Scientist: The target is a bacterial TfoX N-terminal domain-containing protein.

Target sequence: MAYDEELAMRIKTNLKPLSQDITEKKMFGGLSYLYKGKMSIGIIKDELAVRVVSKKFNEVLKQPNVKPMMFTGKPMKNFVYVEPNGFETEEQLTYWVNLGLEHAKEKLKNR

Starting minibinder: PQEVDERGYSPTFRRLIREAIVAYRNRDIAAMRRIRAQAAEHIHSIPEDEQDQAQFMLGVFYLYLGELIRELEQ

All structures and binding changes here are computational predictions, not measurements.

Does P1S/Y9F make the binder bind the target better?

Colleague: Yes, predicted binding goes up, and this mutant becomes the reference, the design we build on and compare against. Both positions lie in loops. Position 1 makes no lasting contact either way, and F9 rests against target K25 and M27 as tyrosine did. Binder E67 gains a hydrogen bond to the target's M1 backbone, while binder V4 leaves target M27. Neither change can be credited alone.

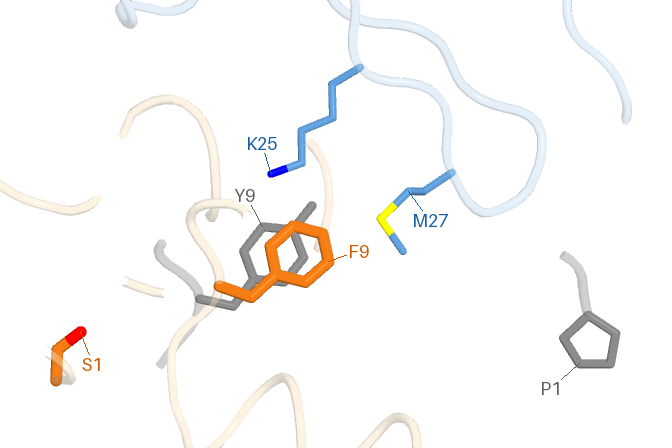
P1S/Y9F with target K25 and M27, showing old side chains in gray, new ones in orange and target residues in blue. Only one of the repeated predictions is pictured each time, with dashes for its possible hydrogen bonds; some don't hold up in repeat predictions, and the text doesn't count them.

Scientist: Assuming I43F were built, would it beat the reference?

Colleague: Probably not; it is predicted to fall short. Either side chain reaches from helix 2 to target F71 and M76, but binder H44 loses its hydrogen bond to the F71 backbone. The larger ring may unsettle the local fit.

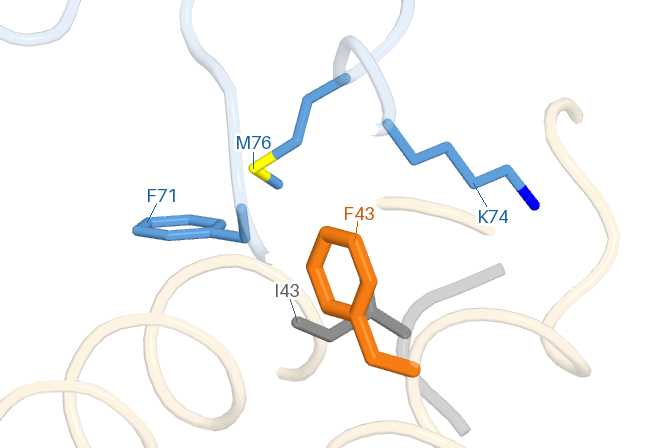
I43F with target F71, K74 and M76.

Scientist: Consider Q53E. Does it raise, lower or preserve binding?

Colleague: It preserves predicted binding, so the reference stays. This helix 3 position keeps touching target L34 and adds a salt bridge to target K25. The cost of stripping water from the new charge may offset that attraction.

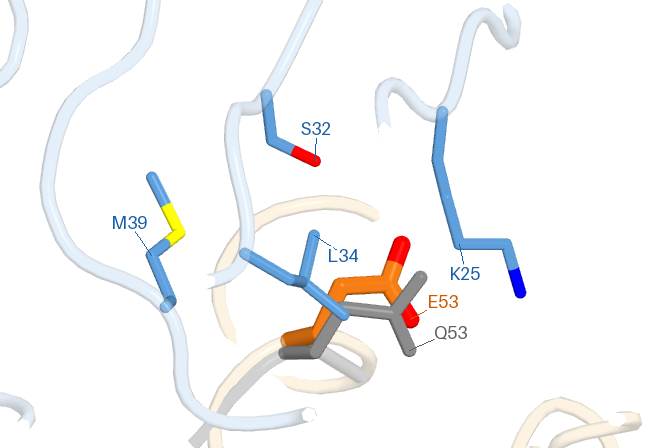
Q53E with target K25, S32, L34 and M39.

Scientist: Can you tell me whether binding gets worse or better with F56D/L63M?

Colleague: Worse, by the prediction. In helix 3, F56 fills a largely hydrophobic pocket that includes target M39, I44, A49, M69 and F79. Aspartate gives up most of that, instead bonding to the M39 backbone and pairing with target R51, and the binder shifts. M63, on the same helix, trades target F71 for M69 and Y81. The emptied pocket is the likelier cause, though the changes come together.

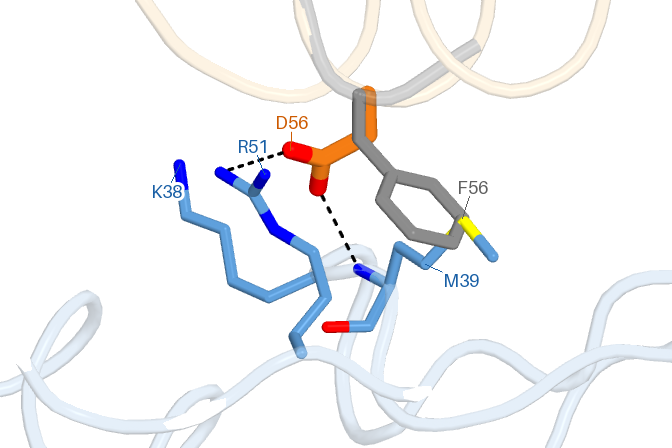
F56D with target K38, M39 and R51, the old binder overlaid on the new pose.

Scientist: Up, down or flat: how does H44D/L63R affect binding?

Colleague: Down, in the model. In helix 2, D44 exchanges histidine's hydrogen bond to the target's F71 backbone for a salt bridge with target K74. R63 hydrogen-bonds to target Y81, but loses leucine's contact with F71 and brings a positive charge near target K45. That repulsion may contribute.

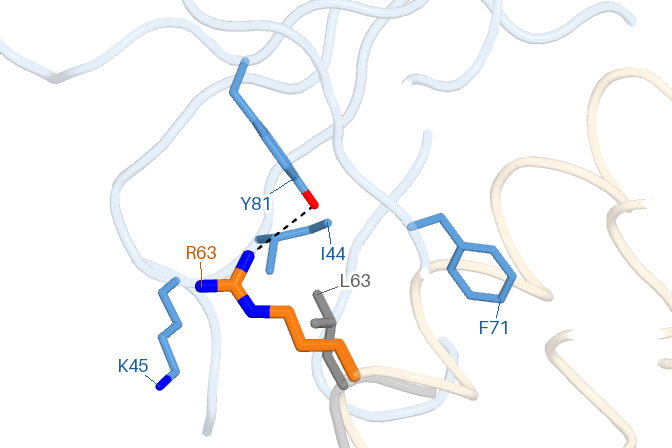
L63R with target I44, K45, F71 and Y81.

Scientist: Does F56Y/Y64F improve binding?

Colleague: No, it is predicted to bind worse. Y56 keeps most of the pocket contacts and adds a hydrogen bond to the target's L31 backbone, while position 64, in helix 3, stays against target F28. Binder R7 loses its backbone hydrogen bond to target K25. Perhaps the pocket accommodates a hydroxyl poorly, but Y64F could also matter.

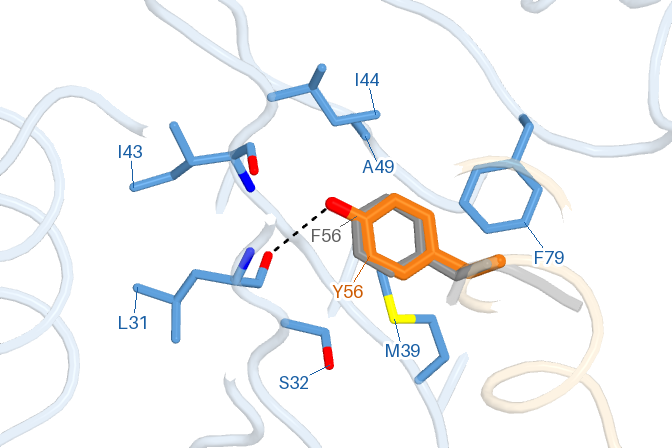
F56Y with target L31, S32, M39, I44, A49 and F79.

Scientist: If D52Y/Q55Y were built, would it outdo the reference?

Colleague: Probably not; they are predicted to be even. In helix 3, D52 bonds to the target's M39 backbone and pairs with its R51, whereas Y52 lies against target R51, H103 and K107. Y55 keeps target M76 and adds F71. The binder shifts, and the new packing may simply balance what is lost.

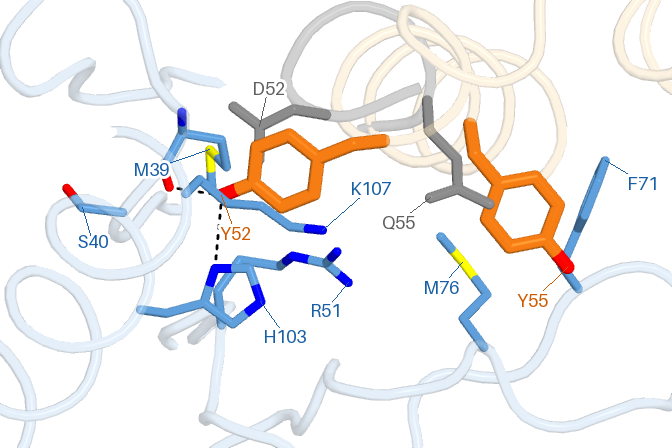
D52Y/Q55Y with target M39, R51, F71, M76, H103 and K107.

Scientist: Take F9D/D52L. Is binding raised, lowered or preserved?

Colleague: Lowered, as computed. D9 only grazes target K25 and leaves M27. L52 touches target R51 but cannot form a salt bridge, and the binder again shifts. Since the previous mutant tolerates losing that bridge, the missing ring at position 9 is a plausible cause, though unproven.

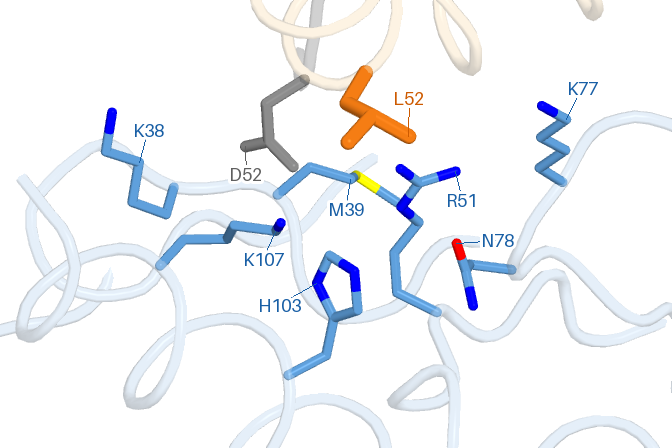
D52L with target K38, M39, R51, H103 and K107.

Scientist: Does binding get worse or better with F13M/Y64K?

Colleague: Most likely neither, according to the model. M13, in helix 1, still meets target F28, while K64 only brushes it. New hydrogen bonds from binder D52 and Q55 to target R51, and from binder Q53 to target S32, may compensate.

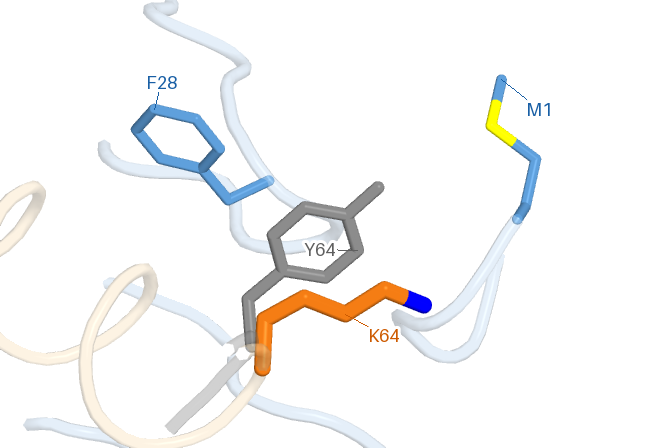
Y64K with target M1 and F28.

Scientist: Up, down or flat for F9Y/F13M?

Colleague: Flat, in the prediction. Y9 hydrogen-bonds to the target's F28 backbone instead of lying against K25 and M27, and M13 has no lasting contact this time. Restoring tyrosine carries no clear cost here, which cautions against crediting the first mutant's gain to F9 alone.

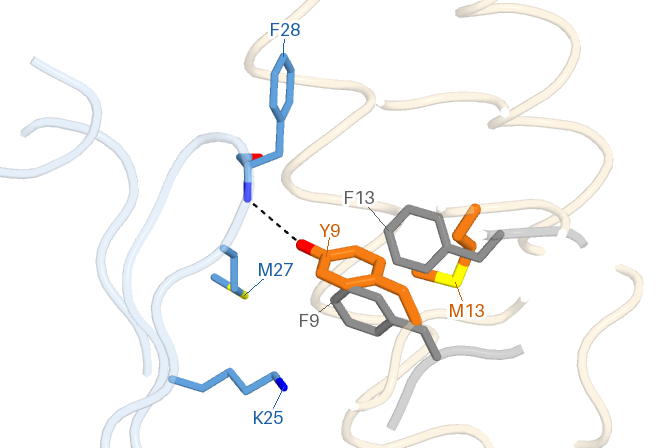
F9Y/F13M with target K25, M27 and F28.

Scientist: Does H44E/E48Q make it bind better?

Colleague: No, predicted binding stays about the same. E44 hydrogen-bonds to target T72 in place of the F71 backbone. In the loop after helix 2, Q48 gives up glutamate's salt bridge with target K77, suggesting that this pairing is dispensable.

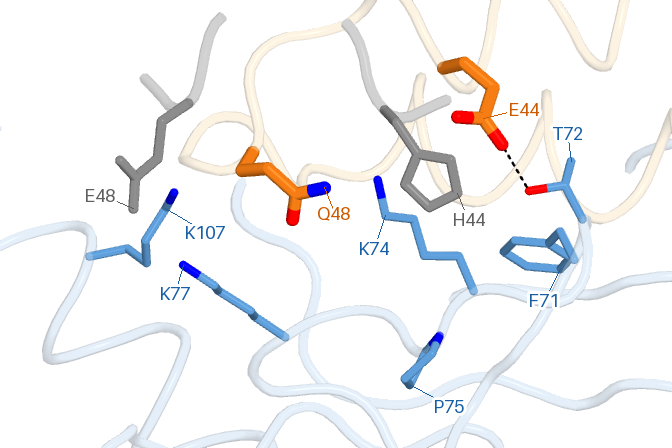
H44E/E48Q with target F71, T72, K74 and K77.

Scientist: Would F13I/E71T, if built, beat the reference?

Colleague: Probably not; weaker binding is expected. I13 loses phenylalanine's contact with target F28, while binder position 71, in helix 3, has no lasting contact before or after. F9Y/F13M loses the same F28 contact without a penalty, so that alone doesn't explain it. Both new residues are beta-branched and might destabilize their helices.

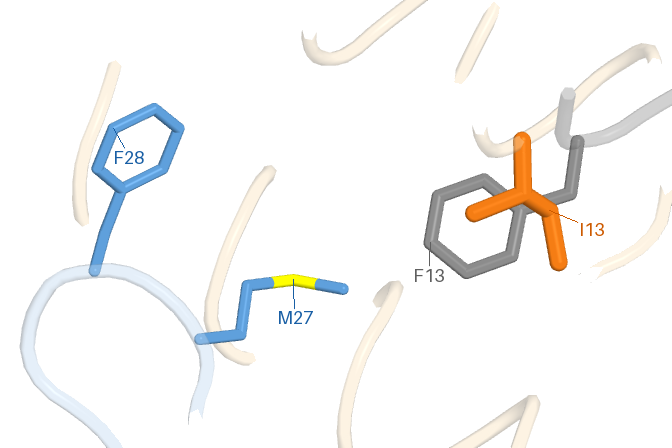
F13I with target M27 and F28.

Scientist: Consider M57A. Does it raise, lower or preserve binding?

Colleague: It raises predicted binding, and the reference becomes P1S/Y9F/M57A. Methionine stretches from helix 3 across target K25, K26, M27 and L31, whereas alanine only skims M27 and F28. Binder F56 now reaches target M27, which binder F9 releases. Removing bulk may let helix 3 sit more comfortably, even though position 57 itself touches less.

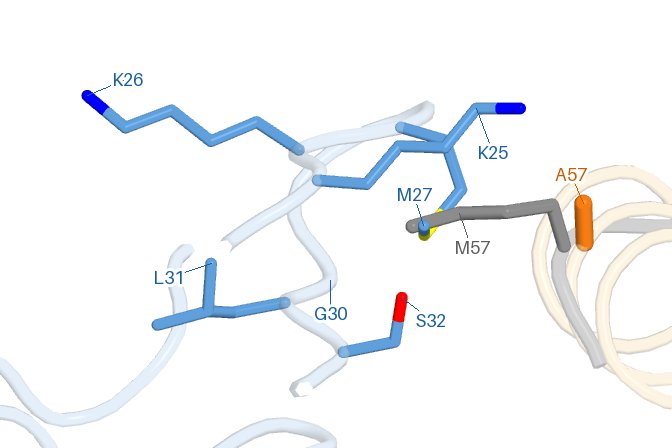
M57A with target K25, K26, M27 and L31.

Scientist: Can you tell me whether V60I makes binding worse or better?

Colleague: Worse, the model predicts. V60, in helix 3, fits against target F28 and I44. Isoleucine keeps both and also meets target M27 and G30. The extra carbon probably crowds a space that valine already fills.

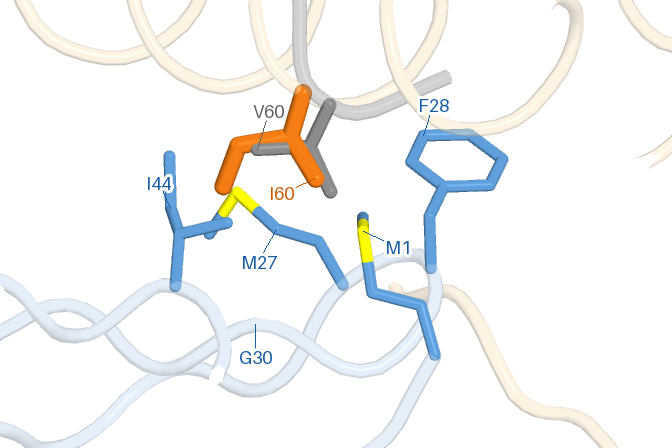
V60I with target M27, F28, G30 and I44.

Scientist: Up, down or flat: what does E48M/F56H do?

Colleague: Predicted binding goes far down. H56 hydrogen-bonds to target S32 but loses I44, A49 and M69 in the pocket. M48 gives up the salt bridge with target K77. Because H44E/E48Q tolerates losing that bridge, the smaller, more polar ring at 56 is the main suspect.

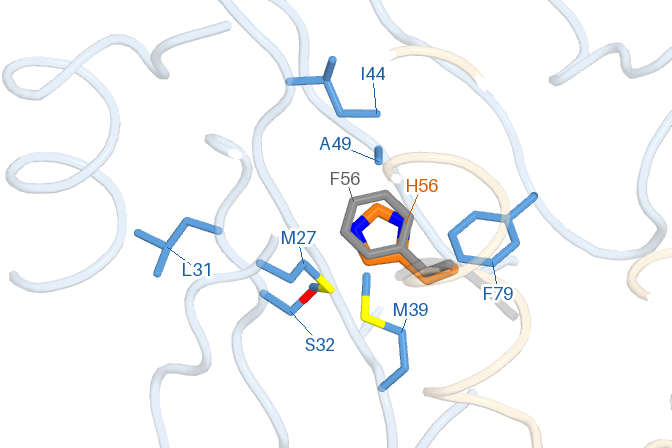
F56H with target M27, S32, M39, I44, A49 and F79.

Scientist: Does H44A strengthen binding?

Colleague: No, computed binding is about the same. In the current reference, histidine hydrogen-bonds to target T72 and leans on K74. Alanine does neither, so those contacts appear to contribute little. That also points toward L63R in the H44D/L63R result, although aspartate could carry its own cost.

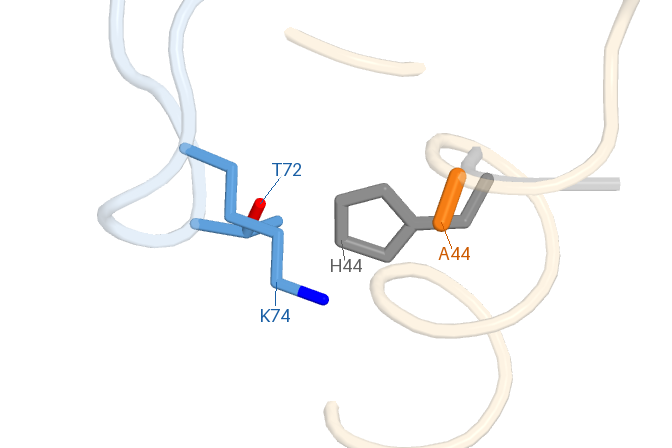
H44A with target T72 and K74.

Scientist: Assuming Q2L/Q53Y were built, would it beat the reference?

Colleague: Most likely, yes; it is predicted to bind better and is carried forward. L2, in the N-terminal loop, reaches target F28, where glutamine had no lasting contact. Y53 gives up glutamine's hydrogen bonds to target K25 and S32 and lies across K25, M27, S32 and L34. Binder V4 also regains target M27. Broader nonpolar coverage may suit this surface, but the two contributions can't be separated.

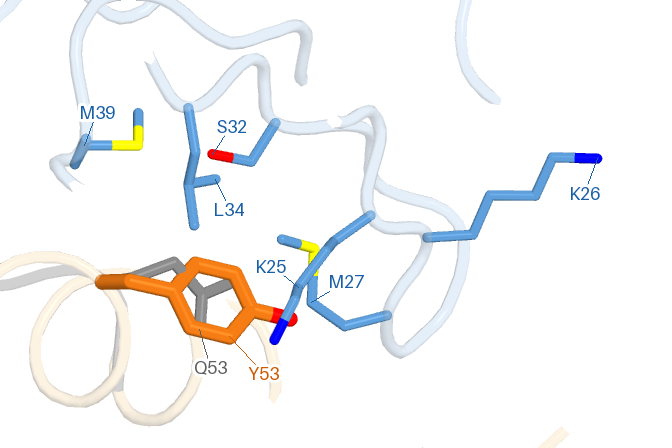
Q53Y with target K25, M27, S32 and L34.

Scientist: Which design is best overall?

Colleague: P1S/Q2L/Y9F/Q53Y/M57A, which is predicted to bind far better than the start and has a confidently modelled interface.

Its sequence: SLEVDERGFSPTFRRLIREAIVAYRNRDIAAMRRIRAQAAEHIHSIPEDEQDYAQFALGVFYLYLGELIRELEQ

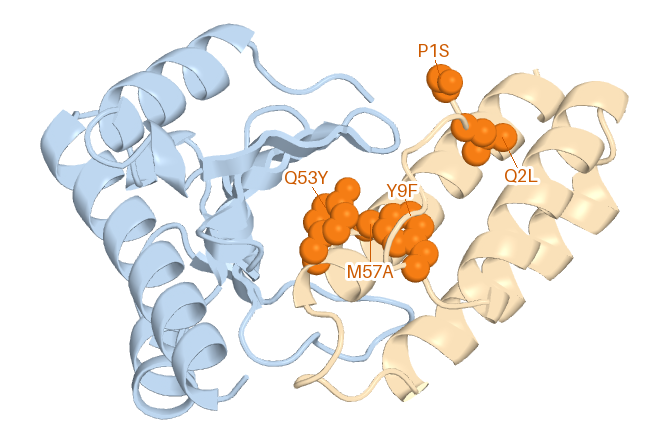
The final complex, with the target pale blue, the binder pale orange and side chains that differ from the start as orange spheres.

Scientist: What does this target want from a binder?

Colleague: The predictions favor a mostly hydrophobic interface carried by helix 3. Its anchor is binder F56, in the pocket around target M39, I44, A49, M69 and F79. Every mutant that puts a more polar residue there fares worse, though each includes a second change. Target F28 is surrounded by binder L2, V4, F13, I17, V60, F61 and Y64, while target F71 is covered by binder I43, Y62 and L63.

Size has to match the site. The predictions prefer alanine to methionine at binder position 57, valine to isoleucine at 60 and isoleucine to phenylalanine at 43, yet welcome tyrosine at 53 together with leucine at 2. Polar contacts at 44, 48 and 52 look replaceable, and an added salt bridge at 53 brings no clear gain. On the less certain evidence of paired changes, they also favor keeping an aromatic ring at 9, avoiding F13I/E71T, and keeping positive charge off position 63, beside target K45.